Fitting an antibody Fv to a Lactobacillaceae DUF4065 protein

Aromatic rings and charged groups ask different things of a binder. Rings offer surface to bury, whereas charges give up their water only at a price, and this site placed the two side by side across helices and loops. The target was a DUF4065 domain-containing protein from Lactobacillaceae, possibly just one domain of it, and the binder was an antibody Fv. All structures and binding effects here were computed, and none has been tested by experiment.

The target sequence: MSMNELSQHILAVGSESKLAVTNLALQKVMYFSIRKYLKEHDPDEFIEEVYDTPFQTWQYGPVVPEIYFKFSVFGSMPIANLGKYKNQYAVFDDEIKKLLQENVFDLVGRSHQQSFWQKNRADGKNIDACYNLSNISDD

The starting Fv: VH: QVQLQQSGPGLVKPSQTLSLTCAISGDSITSGYIWWNWIRQSPSRGLEWLGRIVVSSKVYNDYALSVKSRITINPDTSKNQFSLQLNSVTPEDTAVYYCARSRPKLDDPFDIWGQGTLVTVSS VL: DIQMTQSPSSLSASVGDRVTITCRASQTILFDLAWYQQKPGKAPKLLIYAASTLQSGVPSRFSGSGSGTDFTLTISSLQPEDFATYYCQQALIGITFGQGTKVEIK

The predicted pose of the binder on its target:
């Protein structure tokens, strides 16, 4: 289980659903998919193993840096990689499809409404803080 | 205080390789969250971004399409430096070359620049 | 590629004048825009990023505004040290710069 595998799963769901996935959209879909899971479940071994590298508070909301750098070559264009579907992540499929149909900047705005992001980024602050699972689920 | 100091030859013959080095002080090339860039400026093309690297769990690169077939940017982590190599140069590659730092978490502004190196491509 | 077009290409102004420079992107870049100042023989200097955020150490007479495709740099009261060339830059789709606006003494 890993965030990298979750990212590959999201790309595969997007590809099968004929929904474009940009790097920014990928970051937001990972974030809000995990957040929905945490709203519906107490933290368990599954989500703890998936969350092997944290989101950080960046200007455009929560980002996993290594995954962002991996796909930076695409800029704002859809990621061409087809991904790799894994049944273990199927619990996220409905939310992934929903989030990929939303405007990515509405998702950015939604992430900015959370207190953890605001604490580190609002009012000209430039603090890169790592989200833990409770930070993701709060508010 | 972060500073970028450039070095390398200012004259290169056509068809040869342009090579420049950027030394970093006050920051680390292995910080993992910083893009290290090369940019050039000429009267005919203005400012033109060439490419960048980040040294994280591995080296990730991103090269401008216009030079992608000819460019290589490498880190030297032991010297806290990164380099530019541009193969098969022509007089159109004559420009002032800058190295620059950008931070992806701030939407990639170039907040620190090297002093610039004029490179002339001529026989 | 996103083309960044600045207006005007040059202007003449006096110390104390309010100066406005515009930058237009060929497609939306949201607010992913930076402004730079460059003096002859020197590297560009970052003034503003994220369309409106002032870089540390930059005087408050500089301000940026806009989103989407249309962006503005304003110098509220031009000082002698502000005679320079100004560039906009986007990084949403690749990295491209405007052609520059030269601000000259009248």
């Amino acid at each position: 289980m890993s965030m990298n595998e979750l990212s590959q799963h999201i790309l595969a769901v997007g590809s099968e659903s004929k929904l474009a996935v940009t790097n920014l959209a990928l970051q937001k879909v990972m974030y809000f998919s995990i957040r929905k899971y945490l709203k519906e479940h107490d933290p368990d071994e599954f989500i703890e193993e998936v969350y092997d590298t944290p989101f950080q508070t960046w200007q455009y909301g929560p980002v996993v840096p290594e995954i962002y750098f991996k796909f930076s070559v695409f800029g704002s264009m859809p990621i061409a990689n087809l991904g790799k579907y894994k049944n273990q992540y199927a619990v996220f499929d409905d939310e992934i499809k929903k989030l990929l149909q939303e405007n990515v900047f509405d998702l950015v705005g939604r992430s900015h409404q959370q207190s953890f992001w605001q604490k580190n980024r609002a009012d000209g602050k430039n603090i890169d803080a790592c989200y833990n699972l409770s930070n993701i689920s709060d508010d | 205080q972060v500073q970028l100091q450039q070095s390398g030859p200012g004259l290169v013959k056509p068809s040869q390789t342009l090579s420049l080095t950027c030394a970093i002080s006050g920051d680390s090339i292995t910080s993992g969250y910083i893009w290290w860039n090369w940019i050039r400026q000429s009267p005919s093309r203005g400012l033109e971004w060439l490419g960048r690297i980040v040294v994280s769990s591995k080296v990730y690169n991103d090269y401008a399409l216009s030079v992608k077939s000819r460019i290589t940017i490498n880190p030297d982590t032991s010297k806290n430096q990164f380099s530019l190599q541009l193969n098969s140069v022509t007089p159109e590659d004559t420009a002032v070359y800058y190295c620059a730092r950008s931070r992806p978490k701030l939407d990639d502004p170039f907040d620190i620049w090297g002093q610039g190196t004029l490179v002339t491509v001529s026989s | 590629d996103i083309q960044m077009t600045q207006s005007p290409s040059s202007l003449s102004a006096s110390v104390g004048d309010r100066v406005t420079i515009t930058c237009r992107a060929s497609q939306t870049i949201l607010f992913d825009l930076a402004w730079y100042q460059q003096k002859p023989g020197k590297a560009p200097k970052l003034l503003i990023y994220a369309a409106s955020t002032l870089q540390s150490g930059v005087p408050s007479r500089f301000s940026g505004s806009g989103s989407g495709t249309d962006f503005t740099l304003t110098i509220s009261s031009l000082q002698p040290e502000d005679f320079a060339t100004y560039y906009c830059q986007q990084a949403l789709i690749g990295i491209t710069f405007g052609q520059g606006t030269k601000v000259e003494i009248k």

Numbering runs sequentially along each chain. H: and L: mark the heavy and light chains, and residues without a prefix belong to the target.

At the start, heavy-chain CDR-H1 and CDR-H2 surrounded the helical stretch bearing E66 and F69. CDR-H3 reached toward the loop residues W58, Q59 and D128, while the light chain met Y60, S76 and F105. Each step began from the working design, the best so far, and was judged against it.

Step 1. We begin in CDR-H3, with H:K105Q. The lysine had packed against W58 and D128 and formed a salt bridge with the latter. The change was predicted to stabilize the complex greatly, and the variant became the working design. Glutamine gave up the salt bridge but stayed on W58, reached I127, and used its backbone to hydrogen-bond to R121 and to the backbone of Q59. Its neighbor H:L106 also settled against I127. A plausible reading is that a neutral side chain, lying near both R121 and D128, let the loop seat itself in a way worth more than the ion pair.

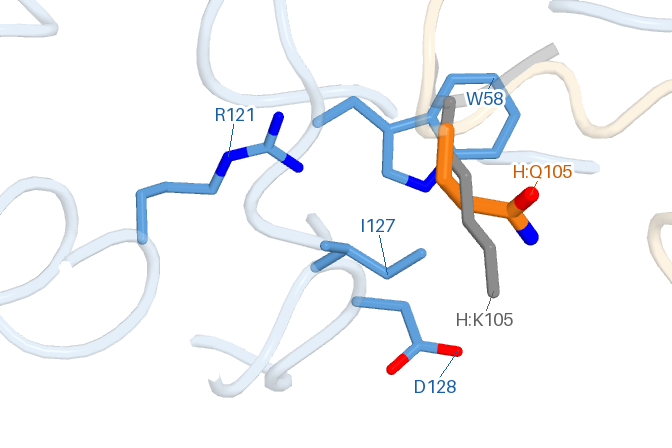
H:K105Q is shown with W58, R121, I127 and D128, with the old side chain in gray, the new one in orange and target residues in blue. Here and below, any dashes link polar atoms that lie close in one sampled model; only those that persist from model to model count as bonds in the text.

Step 2. H:L106W replaced the leucine that now rested on I127. The modeled grip on the target loosened sharply, and the leucine stayed. Tryptophan lay against a different patch, made of N23, L24, W58, Y60, V63 and Y68, and a few contacts appeared elsewhere, but H:Q105 lost its backbone bonds to Q59 and R121. The large ring probably could not be housed without displacing the loop, and the extra packing did not repay that.

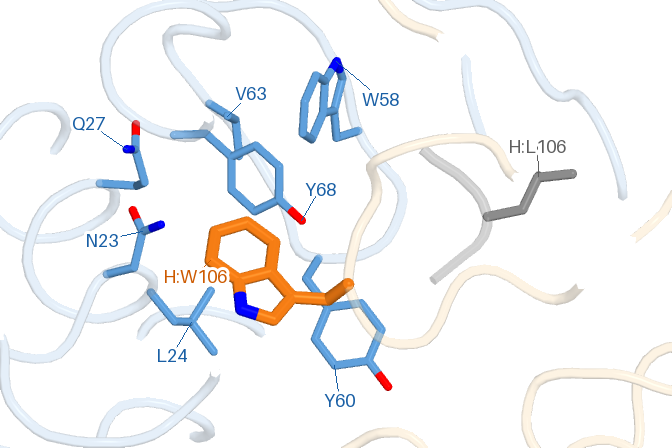
H:L106W is shown among N23, L24, W58, Y60, V63 and Y68, with the old binder laid onto the new pose.

Step 3. Two changes came together in H:P104N/L:F31Y. The CDR-H3 proline had lain against W58 and F69, and the CDR-L1 phenylalanine against Y60. Predicted affinity was severely compromised, and both were dropped. The variant could not be placed reliably on the target, so there were no new contacts to interpret. Trading a rigid, nonpolar ring between two aromatics for a flexible, polar residue may have been costly, but the tyrosine could have contributed too.

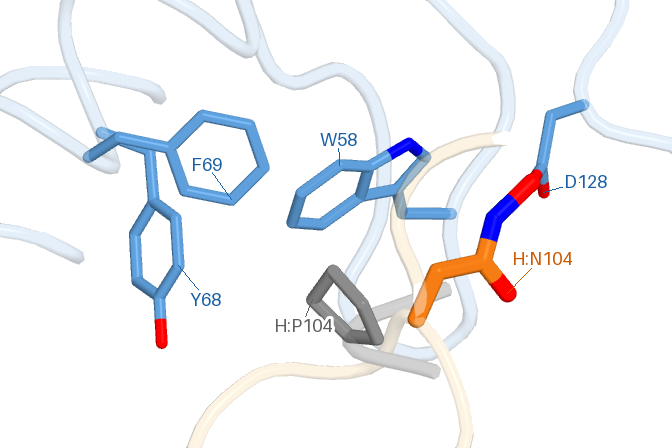
H:P104N is shown with W58, Y68, F69 and D128.

Step 4. H:Q105D/L:F31D brought in a pair of aspartates. One replaced the glutamine that touched W58, I127, Q59 and R121, and the other the phenylalanine on Y60. The pair was predicted to destabilize the complex and was set aside. H:D105 kept the backbone bond to Q59 and formed a salt bridge with R121, but sat close to the like charge of D128. H:L106 slipped from I127 to N126, while L:D31 hydrogen-bonded to Y60. Repulsion and lost packing could explain the result, although neither change was tested alone.

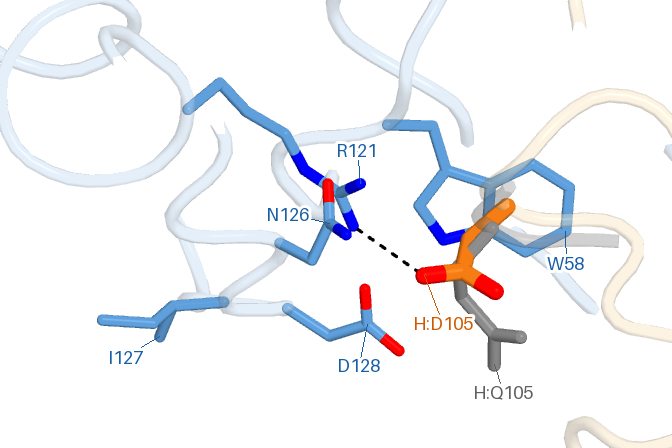
H:Q105D is shown with W58, R121, N126, I127 and D128.

Step 5. In CDR-L3, L:L92E replaced a leucine that only grazed S76. The predicted grip neither tightened nor loosened appreciably, so the working design stood. The glutamate made a hydrogen bond to S76 through its backbone. Such a bond needs no particular side chain, and the new charge apparently found little to do.

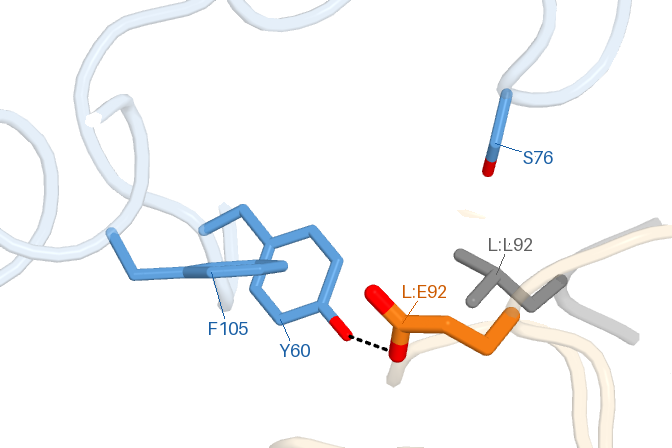
L:L92E is shown with Y60, S76 and F105.

Step 6. H:S57A removed a hydroxyl from CDR-H2, where the serine had bonded to E66 through both side chain and backbone. Computed affinity was essentially unaltered, and the serine was retained. Alanine preserved the backbone bond. The hydroxyl therefore seemed dispensable, perhaps because H:S56 next door still offered the carboxylate a partner.

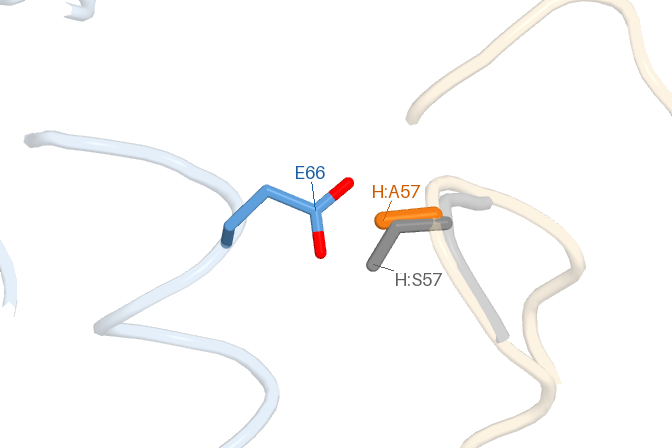
H:S57A is shown with E66.

Step 7. That neighboring serine, also hydrogen-bonded to E66, was the site of H:S56Y. The change destabilized the modeled complex and was not kept. Tyrosine packed on E66 and F69, but the serine's hydrogen bond vanished, and so did the backbone bond from H:S57. Covering a carboxylate with a ring while taking away its donors was probably a poor exchange.

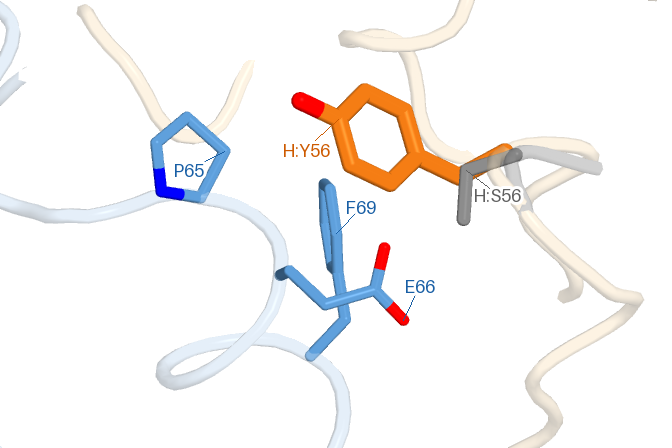
H:S56Y is shown with P65, E66 and F69.

Step 8. H:S57Y/H:P104Y put tyrosines in place of the serine bonded to E66 and the proline lying on W58 and F69. The grip was expected to loosen drastically, and the working design remained. No trustworthy pose emerged. Either ring might have crowded a spot that had held a compact residue, and their effects could not be separated.

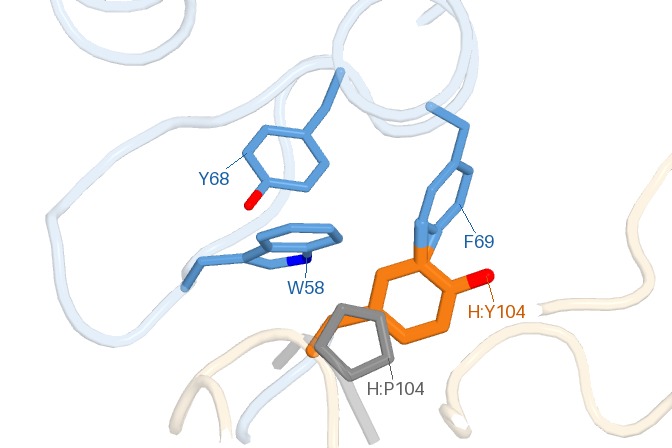
H:P104Y is shown with W58, Y68 and F69.

Step 9. In CDR-H1, H:Y33L exchanged a tyrosine that had packed on P65 and F69. Predicted affinity stayed about the same, and the change was not adopted. Leucine held on to P65 but no longer reached F69. With H:W35, H:V54, H:Y60 and H:P104 also gathered around that ring, the tyrosine's share was likely expendable.

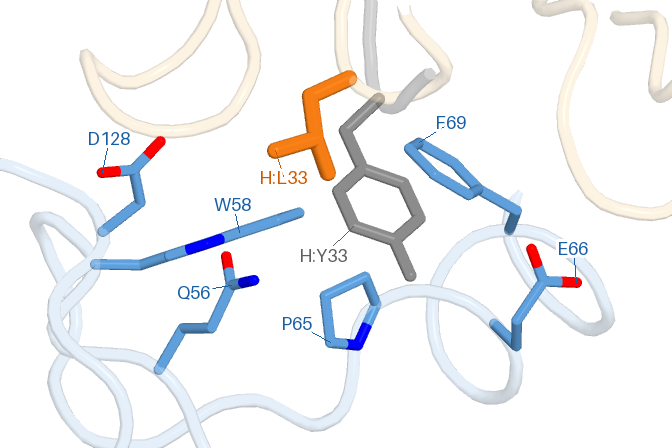
H:Y33L is shown with W58, P65, E66 and F69.

Step 10. H:P104M/H:D108P altered CDR-H3 twice, replacing the proline against W58 and F69 and an aspartate that just brushed Y68. The complex was predicted to be strongly destabilized, and neither change went forward. Once more, the binding geometry was too uncertain to read. Removing one proline and adding another could well have reshaped the loop. Every variant lacking H:P104 had now fared very poorly, though each had carried a second change.

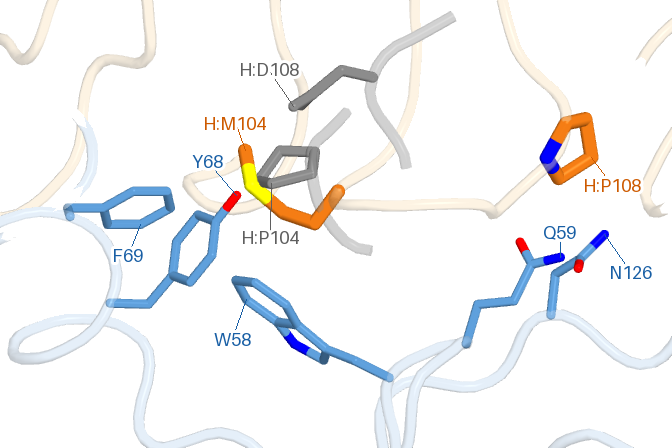
H:P104M/H:D108P is shown with W58, Q59, Y68, F69 and N126.

Step 11. H:D107G removed a CDR-H3 side chain that had been pressed against Q59 and Y60. The computed grip tightened, and this became the working design. Glycine itself hardly touched those residues, but the light chain gained ground: L:T28 met F105, and L:F31 met Q59 and H112. The aspartate may have been in the way, or may have paid for shedding water without finding a charged partner.

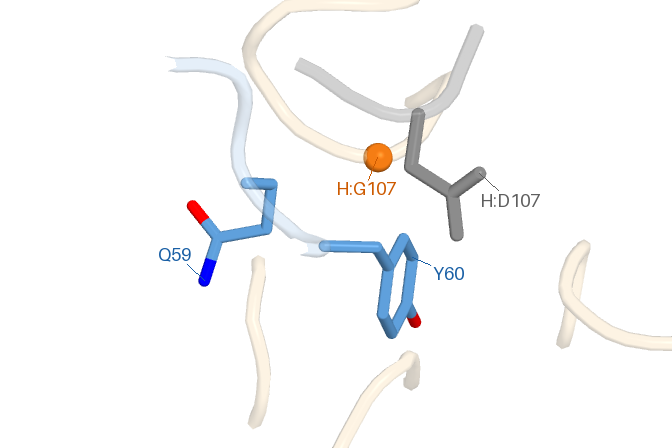
H:D107G is shown with Q59 and Y60.

Step 12. Next came H:L106I/L:F31D. The leucine had rested on I127, and the phenylalanine by now lay against Q59, Y60 and H112. Predicted affinity improved, and both changes were carried forward. Isoleucine remained on I127, while the aspartate hydrogen-bonded to Q59 and Y60. L:D32 lost a hydrogen bond to Y60, but farther off, the backbone of H:N61 bonded to S72, and framework residue H:K68 to the backbone of V73. Polar pairing with the target loop may have helped, yet the credit belonged to the two changes jointly. The same aspartate had been part of the setback in step 4, with a different partner and before H:D107G.

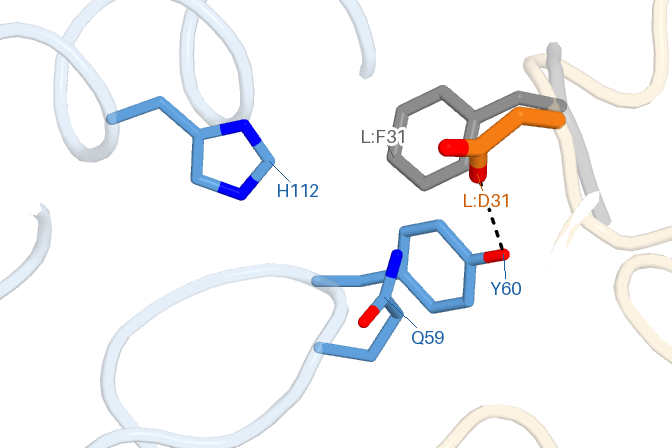
L:F31D is shown with Q59, Y60 and H112.

Step 13. H:Y60V/L:A50M shrank a CDR-H2 tyrosine that had covered F69 and K70, and lengthened a CDR-L2 alanine that scarcely reached Q59. The combination was computed to destabilize the complex and was discarded. Valine kept F69 but lost K70, methionine packed on Q59, and H:P104 picked up Y68. Meanwhile, H:S56 and H:S57 lost all their hydrogen bonds to E66. The tyrosine may have braced CDR-H2 against the helix, though the methionine could also have shifted the fit.

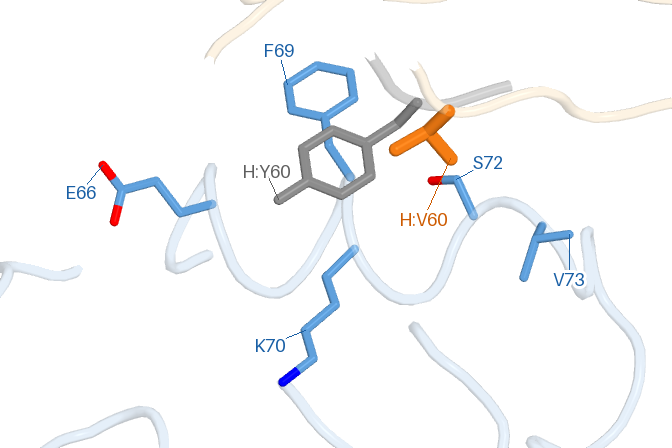
H:Y60V is shown with E66, F69, K70, S72 and V73.

Step 14. H:I106V trimmed a carbon from the isoleucine that packed on I127. The modeled grip hardly changed, and isoleucine was kept. Valine touched I127 as well, suggesting that a modest aliphatic side chain was all this position required.

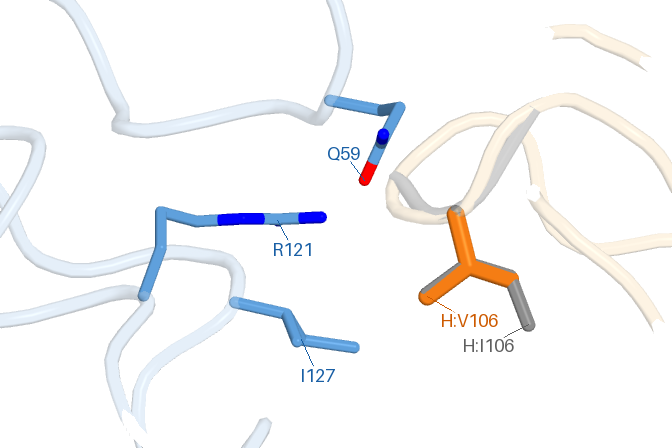
H:I106V is shown with Q59, R121 and I127.

The best design overall was the one reached in step 12, carrying H:K105Q/H:L106I/H:D107G/L:F31D. It was predicted to bind far better than the starting Fv, and its interface was modeled with confidence.

Its sequences: VH: QVQLQQSGPGLVKPSQTLSLTCAISGDSITSGYIWWNWIRQSPSRGLEWLGRIVVSSKVYNDYALSVKSRITINPDTSKNQFSLQLNSVTPEDTAVYYCARSRPQIGDPFDIWGQGTLVTVSS VL: DIQMTQSPSSLSASVGDRVTITCRASQTILDDLAWYQQKPGKAPKLLIYAASTLQSGVPSRFSGSGSGTDFTLTISSLQPEDFATYYCQQALIGITFGQGTKVEIK

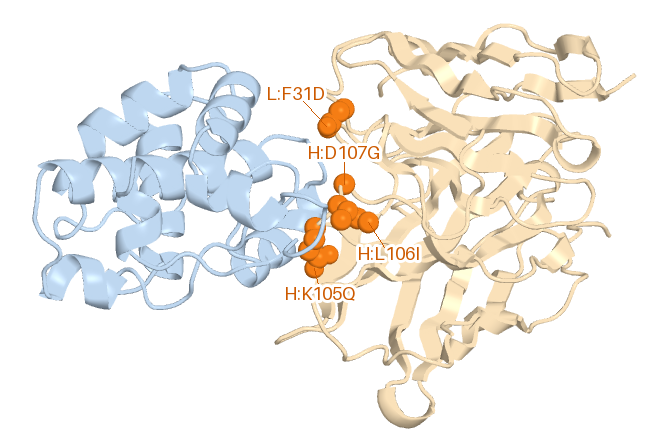
The whole final complex is shown with the target in pale blue, the binder in pale orange and the side chains that differ from the start as orange spheres.

So what does this target want? The predictions favor a nonpolar cover for F69 and W58, supplied by H:W35, H:V54, H:Y60 and H:P104, with the caveat that the last two were only ever replaced alongside other changes. Beside that cover, they favor small residues that donate hydrogen bonds to E66, namely serine at H:56 and the backbone at H:57. In CDR-H3, they favor neutral glutamine at H:105, with its backbone bonded to Q59 and R121, then a modest aliphatic residue at H:106 against I127, and glycine at H:107. On the light chain, they support packing on Y60 and F105, with aspartate at L:31 bonding to Q59 and Y60, at least in the company of H:I106 and H:G107. H:33 and L:92 appear more forgiving.

The predictions argue against bulky rings at H:56 and H:106, against lysine and probably aspartate at H:105, and against disturbing the proline in CDR-H3. Above all, they favor keeping the loops seated, since added packing did not make up for losing the hydrogen bonds to E66, or those to Q59 and R121.